# Editing a nanobody against an archaeal ribonuclease P protein

Our target is ribonuclease P protein component 2 from Archaea, part of the enzyme that trims precursor transfer RNAs. The site we examine is a largely helical surface, bordered by loops and strands.

Here is the target sequence: MILPSSRHKKRYIYFEVISDEKVFKDEVKKGIYDTALRFLGEDGFSKAGIQIVNDNIIRVDSQYKDTMIAVLSLVRRIGEKQIVINTLKTSGSIKKLAKNEVLKKDGKRFSQ

And here is the starting nanobody: EVQLVESGGGLVQAGGSLRLSCVASGIIVRRSVLAWYRQPPGNERDWVATINREQTQSADSVKGRFTVSRDNAKNTLYLQMNSLEPEDTATYYCWDLRRRIWGQGTLVTVSS

Folding the sequences together gives this model.
């Protein structure tokens, strides 16, 4: 038996939400899950293994990384509020994404 | 069965234009969520654009230069690429979200 767990690698997607209006993190989370369910159906949604692991990082089964990026591109409204979700980076390691997030926030200061 | 066949790639000088085609069979392009991805040599596949019945979305790196469209009568998806840059060099793939099916790709090479 090949080790099935070693074949179900995870990918992490770092994203940002752009809106002219205040949008709460729980609203964004619901909008992402609702959109994913709509486009993937119940079976695809279950297989994608979607988990929002903090405000700006989504974990998925690695085979659904591209699927999830496409889904995020289709999240354009939460209630009456217009939003854009930009995918900034993906990685197999959440630690690498967390490091990139810190470097991005402080990059201008360090680059001087 | 479902097939996506990309064409229109080639060698083009920087600043030039190309139009890629993706001929679909086994799905109805007008009713599908379709996307363009690209894979630069030696790199991971990157999202370029998504289209569904109601909207199109494009990556920031190609906004204003690339346009996604479709011809429902020919069941074909297009990617019009203008103002091409050497960093646009990649194999471009058509992709169907629901079935998670890729075409075989078409190579675009942009020379400086």
């Amino acid at each position: 038996m090949i080790l099935p767990s070693s074949r179900h690698k995870k990918r992490y997607i770092y994203f940002e939400v752009i809106s002219d209006e205040k949008v709460f993190k729980d609203e964004v989370k619901k909008g992402i899950y609702d959109t994913a369910l709509r486009f993937l159906g119940e079976d695809g949604f279950s297989k994608a293994g979607i988990q929002i692991v903090n405000d700006n990082i989504i974990r998925v089964d690695s085979q659904y990384k591209d699927t999830m990026i496409a889904v995020l591109s289709l999240v354009r409204r939460i209630g009456e509020k217009q939003i854009v979700i930009n995918t900034l980076k993906t990685s197999g390691s959440i630690k690498k994404l967390a490091k990139n997030e810190v470097l991005k926030k402080d990059g201008k200061r360090f680059s001087q | 069965e479902v097939q996506l066949v990309e064409s229109g790639g080639g060698l083009v000088q920087a600043g030039g234009s190309l139009r890629l085609s993706c001929v679909a069979s086994g799905i109805i392009v007008r009713r599908s969520v379709l996307a363009w991805y690209r894979q630069p040599p030696g790199n991971e596949r990157d999202w370029v654009a998504t289209i569904n019945r109601e909207q199109t979305q494009s990556a920031d790196s190609v906004k204003g230069r690339f346009t996604v469209s479709r011809d429902n009568a020919k069941n074909t998806l297009y990617l019009q690429m203008n103002s091409l840059e050497p960093e646009d060099t990649a194999t471009y793939y058509c992709w169907d979200l629901r079935r998670r099916i890729w075409g075989q790709g078409t190579l675009v090479t942009v020379s400086s």

Residues are numbered sequentially along each chain, without an antibody numbering scheme. Nothing here is measured in a laboratory: both structures and binding effects are computational predictions. Each round edits the running best and is judged against it.

## Round 1: Trp95Thr/Arg100Leu

The Trp95Thr/Arg100Leu mutation is predicted to compromise affinity severely. Both positions lie in the binder's CDR3 loop. Trp95 rests against target Asp66, Thr67 and Ala70, whereas the small threonine finds no lasting contact. Leu100 still meets target Tyr64 but lacks arginine's hydrogen bonds to that residue and to the Gln63 backbone. Either loss could matter, and we keep the starting design.

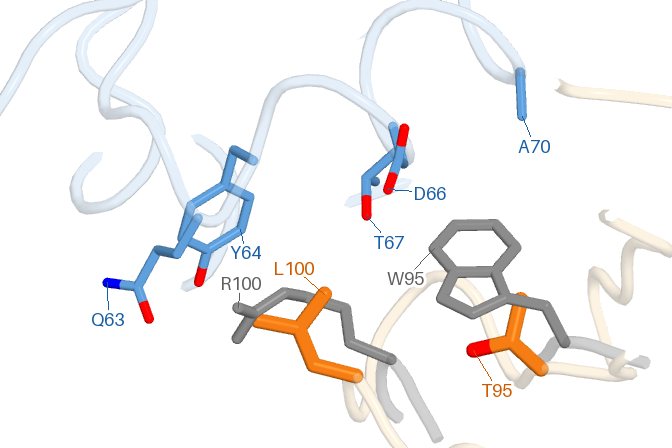
Trp95Thr/Arg100Leu near target Gln63, Tyr64, Asp66, Thr67 and Ala70, with old side chains gray, new ones orange and target residues blue. The close-ups each come from a single predicted structure, whose polar contacts are dashed; only those that persist from model to model count as bonds in the text.

## Round 2: Leu97Asn/Arg100Val

Swapping in Leu97Asn/Arg100Val is expected to leave a much weaker binder. In CDR3, Leu97 normally lies against target Phe39 and Ala70. Asparagine would bring a polar group to that greasy patch, while valine cannot make arginine's side-chain hydrogen bonds. The variant has no reliable placement on the target, so these explanations remain inferences, and we drop it.

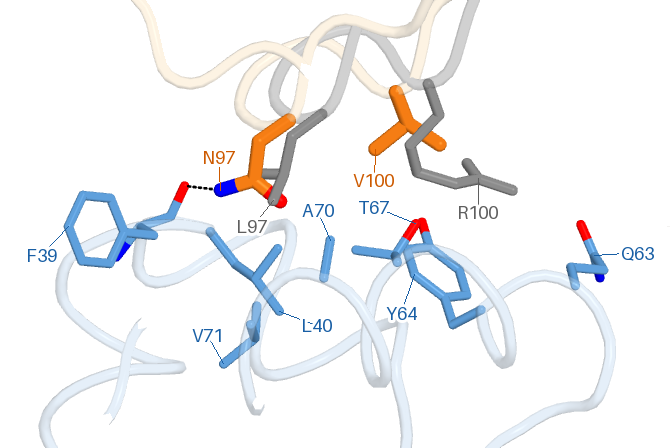
Leu97Asn/Arg100Val with target Phe39, Gln63, Tyr64 and Ala70.

## Round 3: Thr50Ile/Trp95Ala

Under Thr50Ile/Trp95Ala, the modelled interface becomes far weaker. The binder's Thr50, in CDR2, hydrogen-bonds to target Ser73 and touches Leu74. Isoleucine removes its hydroxyl, and alanine removes the broad ring at binder position 95. The docking becomes too uncertain to read new contacts or divide the blame. The starting design stays.

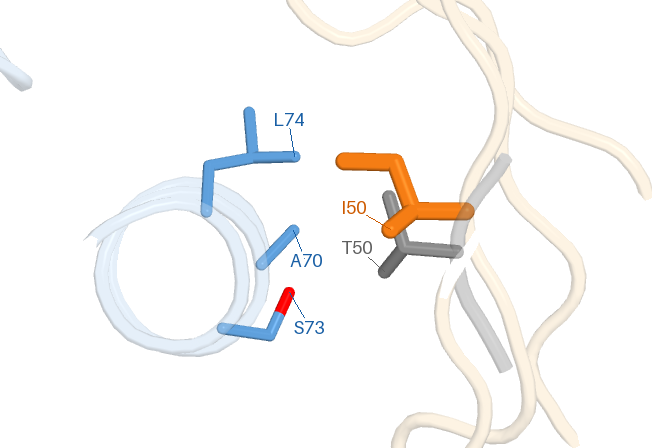
Thr50Ile beside target Ala70, Ser73 and Leu74.

## Round 4: Thr56Ile

It seems that Thr56Ile, placed in the running best, is favorable to predicted binding. Yet neither threonine nor isoleucine at this CDR2 position makes a persistent contact with the target, so contacts do not explain the gain. An effect on the loop's own shape is one possibility. We carry Ile56 forward.

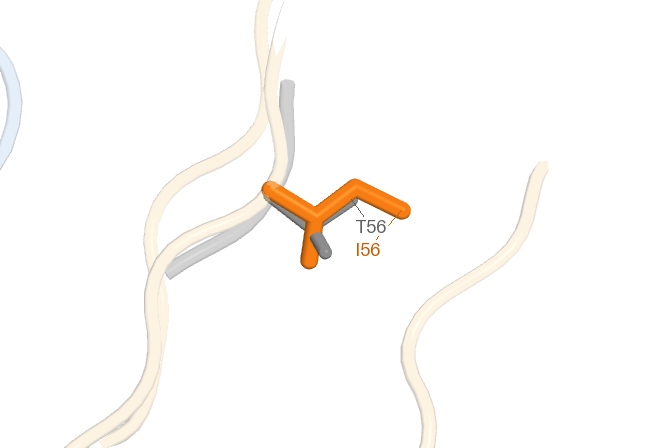
Thr56Ile, with no target residue near enough to be drawn.

## Round 5: Thr50Ile/Leu97Gly

The Thr50Ile/Leu97Gly mutation sharply lowers computed affinity. Ile50 sits against target Ala70 and Leu74, without the hydrogen bond to Ser73. Gly97, having no side chain, only grazes target Phe39. Elsewhere, binder Gln55 loses its packing on target Arg76, and binder Arg100 its bond to the target's Gln63 backbone. Emptying a hydrophobic contact plausibly contributes, though neither edit is isolated. We discard both.

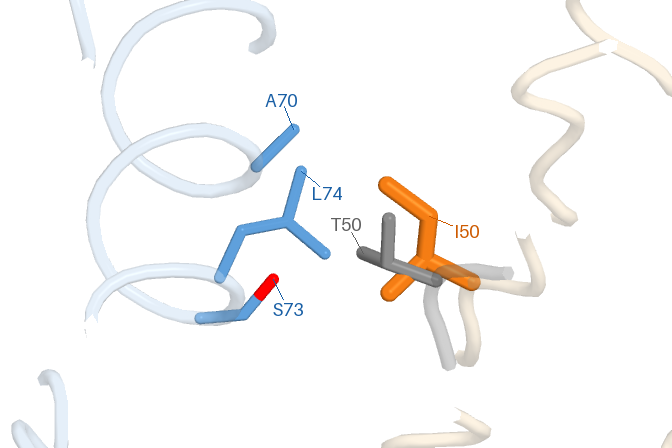
Thr50Ile shown with target Ala70, Ser73 and Leu74.

## Round 6: Asn52Lys/Leu97Ile

Swapping in Asn52Lys/Leu97Ile gives a far weaker binder in the model. In CDR2, Asn52 only brushes target Phe39 and Leu74, while lysine packs against both. Ile97 keeps target Ala70 but trades Phe39 for Val71. Isoleucine's different branching may fit poorly, or lysine's charge may be unwelcome on this nonpolar patch. The running best is unchanged.

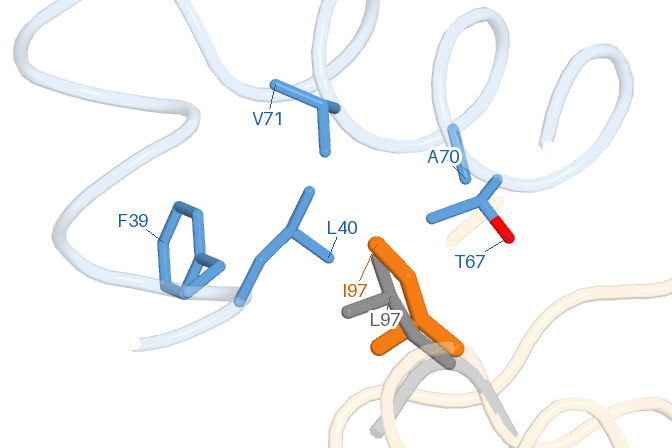
Leu97Ile among target Phe39, Leu40, Thr67, Ala70 and Val71.

## Round 7: Val33Ala

Under Val33Ala, the interface is predicted to become weaker. This CDR1 residue touches target Phe39 both before and after the edit. Alanine presumably covers less of the aromatic ring, so a contact can survive while contributing less. We keep valine.

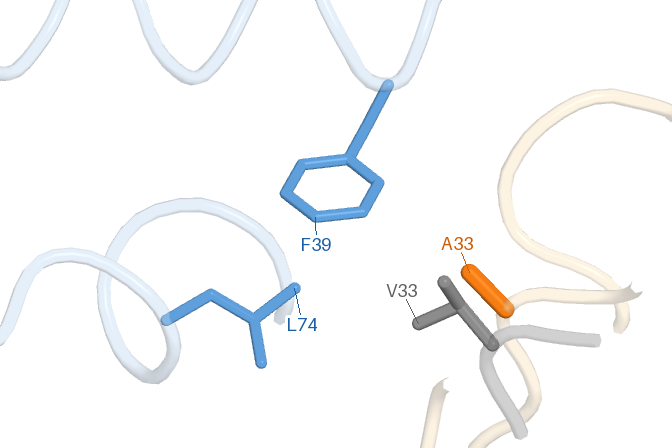
Val33Ala next to target Phe39 and Leu74.

## Round 8: Thr50Leu/Asn52Asp

It seems that Thr50Leu/Asn52Asp is about inconsequential for computed binding. Leu50 retains target Leu74 but gives up the Ser73 hydrogen bond. Asp52 settles more closely against target Phe39 and Leu74, while binder Leu97 loses target Ala70. Gains and losses may cancel, and the Ser73 bond appears dispensable, at least in this pairing. Neither edit is adopted.

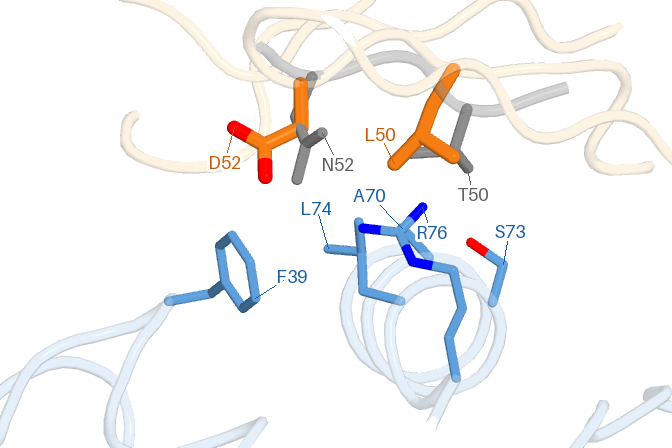
Thr50Leu/Asn52Asp with target Phe39, Ser73 and Leu74.

## Round 9: Asn52Tyr/Arg98Gly

The Asn52Tyr/Arg98Gly mutation largely spares predicted affinity. Tyr52 packs against target Phe39, and binder Val33 now reaches target Leu74. In CDR3, however, glycine gives up Arg98's contact with target Leu40. Binder Trp95, Leu97 and Arg100 also lose their links to target Asp66, Ala70 and the Gln63 backbone, respectively. A loosened CDR3 may offset the new aromatic packing. We leave the running best as it is.

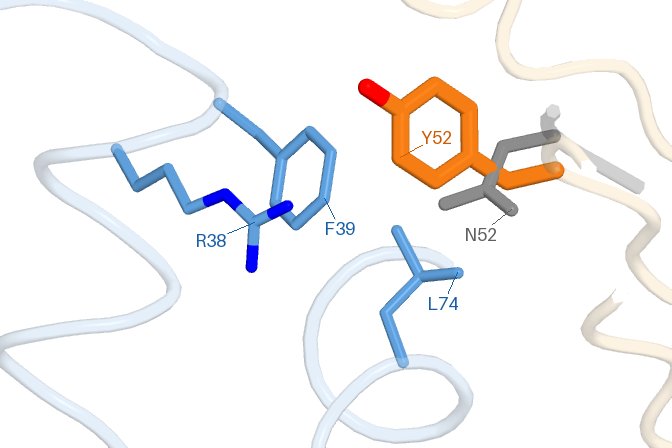
Asn52Tyr near target Arg38, Phe39 and Leu74.

## Round 10: Arg100His

Swapping in Arg100His is predicted to leave a far weaker binder. Histidine still lies against target Tyr64, but the hydrogen bond to the Gln63 backbone disappears. Binder Gln55, Trp95 and Leu97 lose contacts too. Because this edit comes alone, it points directly at position 100, where arginine's long reach and hydrogen-bond donors probably help seat the binder. Arginine stays.

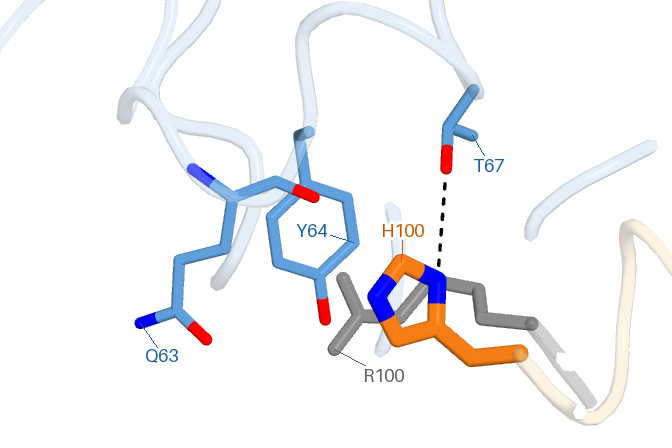
Arg100His beside target Gln63, Tyr64 and Thr67.

## Round 11: Leu97Arg/Arg100Thr

Under Leu97Arg/Arg100Thr, the computed interface becomes much weaker. Arg97 would put a long, charged side chain where leucine meets target Phe39 and Ala70, and Thr100 is probably too short to reach the target's Gln63 backbone. No dependable binding arrangement emerges to confirm either idea, and we set the pair aside.

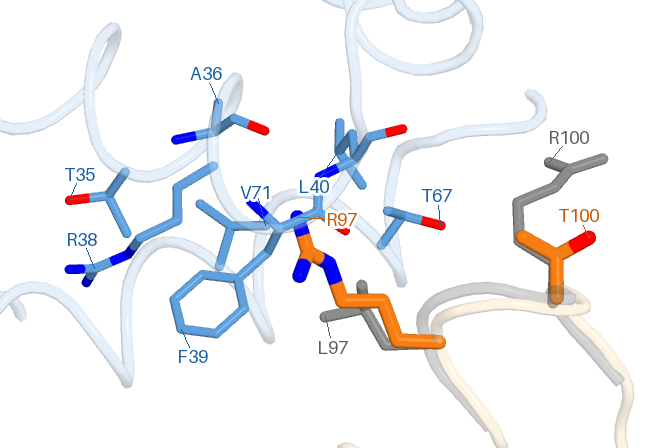
Leu97Arg/Arg100Thr, laid onto the earlier design's pose, with target Phe39, Leu40, Thr67 and Val71.

## Round 12: Val33Thr/Glu54Ser

It seems that Val33Thr/Glu54Ser is unfavorable to modelled binding. Thr33 still touches target Phe39, but with a hydroxyl replacing a methyl. In CDR2, Ser54 loses glutamate's faint contact with target Arg76. Binder Gln55 and Trp95 also slip from target Arg76 and Asp66, respectively. As with alanine, less nonpolar surface at position 33 could be responsible, though Ser54 may share the cost. We keep neither edit.

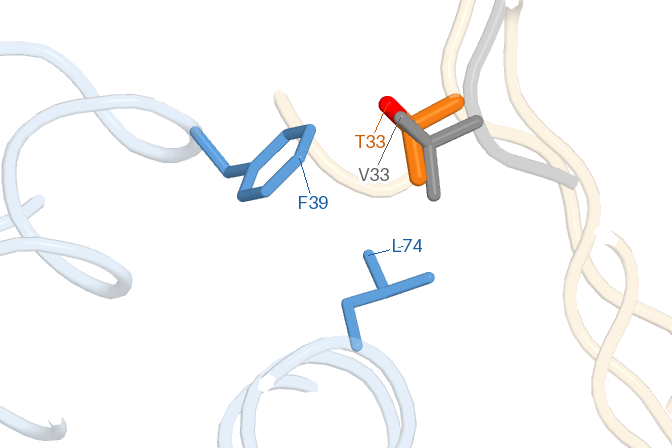
Val33Thr against target Phe39 and Leu74.

## Round 13: Gln55Leu/Gln57Arg

The Gln55Leu/Gln57Arg mutation boosts predicted affinity. Both positions belong to CDR2. Leu55 gives up glutamine's hydrogen bonds to target Arg76 and the Leu74 backbone, yet still packs against both residues. Arg57 loses glutamine's contact with target Arg76, stays against Ser73 and adds a hydrogen bond to its backbone. Leucine may suit the nonpolar surface of Leu74, while arginine supplies a far-reaching donor. We cannot separate their contributions, and both join Ile56 in the running best.

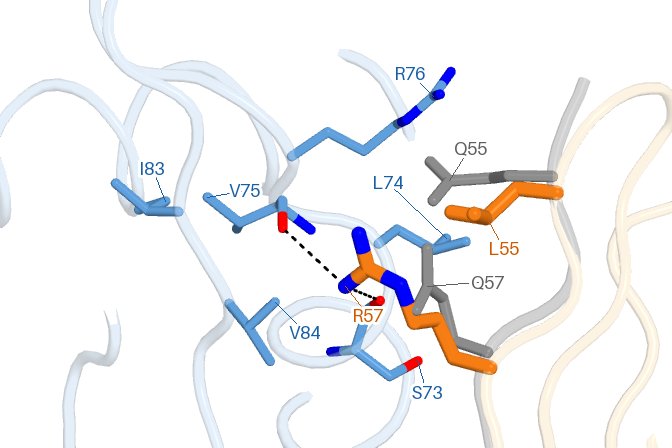
Gln55Leu/Gln57Arg along target Ser73, Leu74, Val75 and Arg76.

## Round 14: Thr50Trp/Arg100Thr

Swapping in Thr50Trp/Arg100Thr is expected to make a much weaker binder. Tryptophan may crowd the space Thr50 occupies beside target Ser73 and Leu74. The second edit removes an arginine that now hydrogen-bonds to target Tyr64, Thr67 and the Gln63 backbone. The model cannot place this variant with confidence, and losing arginine might alone account for the result. We discard the pair.

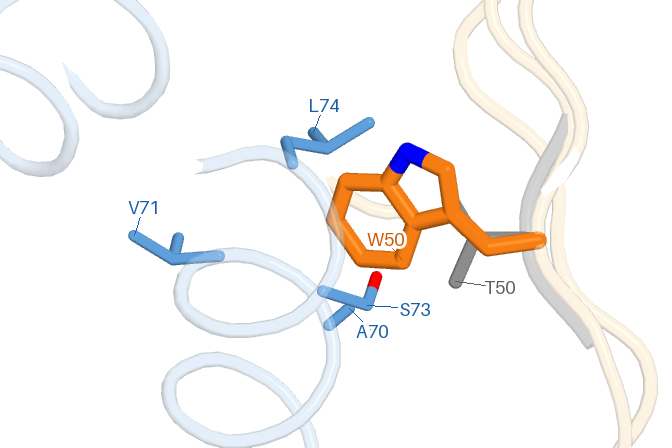
Thr50Trp, laid onto the earlier design's pose, near target Ala70, Val71, Ser73 and Leu74.

## Round 15: Arg100Ile

Under Arg100Ile, the predicted interface becomes weaker. Isoleucine makes none of arginine's hydrogen bonds and scarcely reaches target Tyr64. Together with the histidine result, this suggests that the position needs both length and polar donors. We retain Arg100.

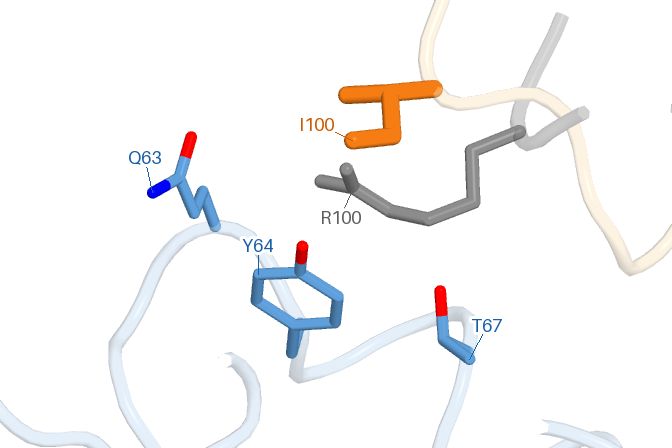
Arg100Ile facing target Gln63, Tyr64 and Thr67.

## Round 16: Asn52Tyr/Arg98Lys

It seems that Asn52Tyr/Arg98Lys, placed in the running best, favors binding in the model. Tyr52 turns a glancing contact into packing on target Phe39. Binder Val33 again gains target Leu74, while binder Leu97 loses target Ala70. Neither arginine nor lysine at binder position 98 holds a steady target contact here. Aromatic packing is a plausible explanation, but round 9 had tyrosine without a gain, with a different partner edit and background. We carry both edits forward.

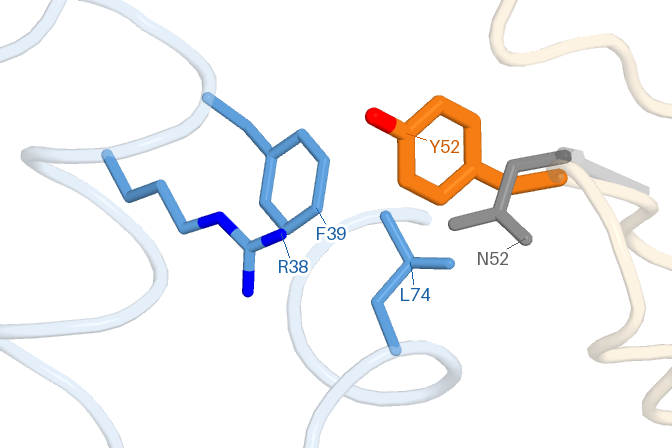
Asn52Tyr shown with target Arg38, Phe39 and Leu74.

## What this target wants from a binder

The best design overall carries Asn52Tyr/Gln55Leu/Thr56Ile/Gln57Arg/Arg98Lys. It is predicted to bind far better than the start, with a confidently modelled interface.

Its sequence is: EVQLVESGGGLVQAGGSLRLSCVASGIIVRRSVLAWYRQPPGNERDWVATIYRELIRSADSVKGRFTVSRDNAKNTLYLQMNSLEPEDTATYYCWDLKRRIWGQGTLVTVSS

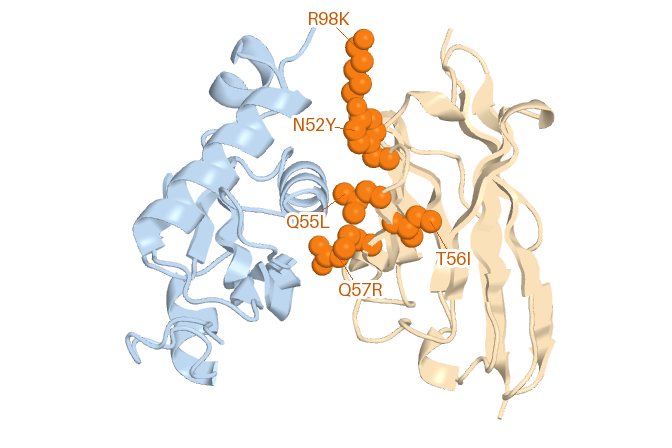
The final complex, with the target pale blue, the binder pale orange and side chains that differ from the start as orange spheres.

The predictions favor hydrophobic cover over target Phe39 and Leu74, supplied by binder Val33, Tyr52, Leu55 and Leu97. They also favor long hydrogen-bond donors on either side. Binder Arg100 bonds to target Tyr64 and the Gln63 backbone, while binder Arg57 ends up bonded to target Asn86 and the backbones of Ser73 and Ile85. Binder Ile56 helps without a steady contact.

Binder Trp95 lays a broad ring over target Thr67 and Ala70. Every variant replacing it or Leu97 fares far worse in the model, although always with a second edit. Binder position 50 accepts threonine or, alongside Asp52, leucine.

The framework contributes contacts that no round tests. Binder Tyr37 and Trp102 meet target Asp66, binder Trp47 lies on target Ile69 and Ser73, and binder Glu44 forms a salt bridge with target Arg11. Binder Asp60 remains near the like charge of target Glu16.

Above all, the predictions argue against replacing the binder's Arg100 with a shorter side chain or shrinking its Val33. More tentatively, they discourage making position 33 polar and disturbing Trp95 or Leu97.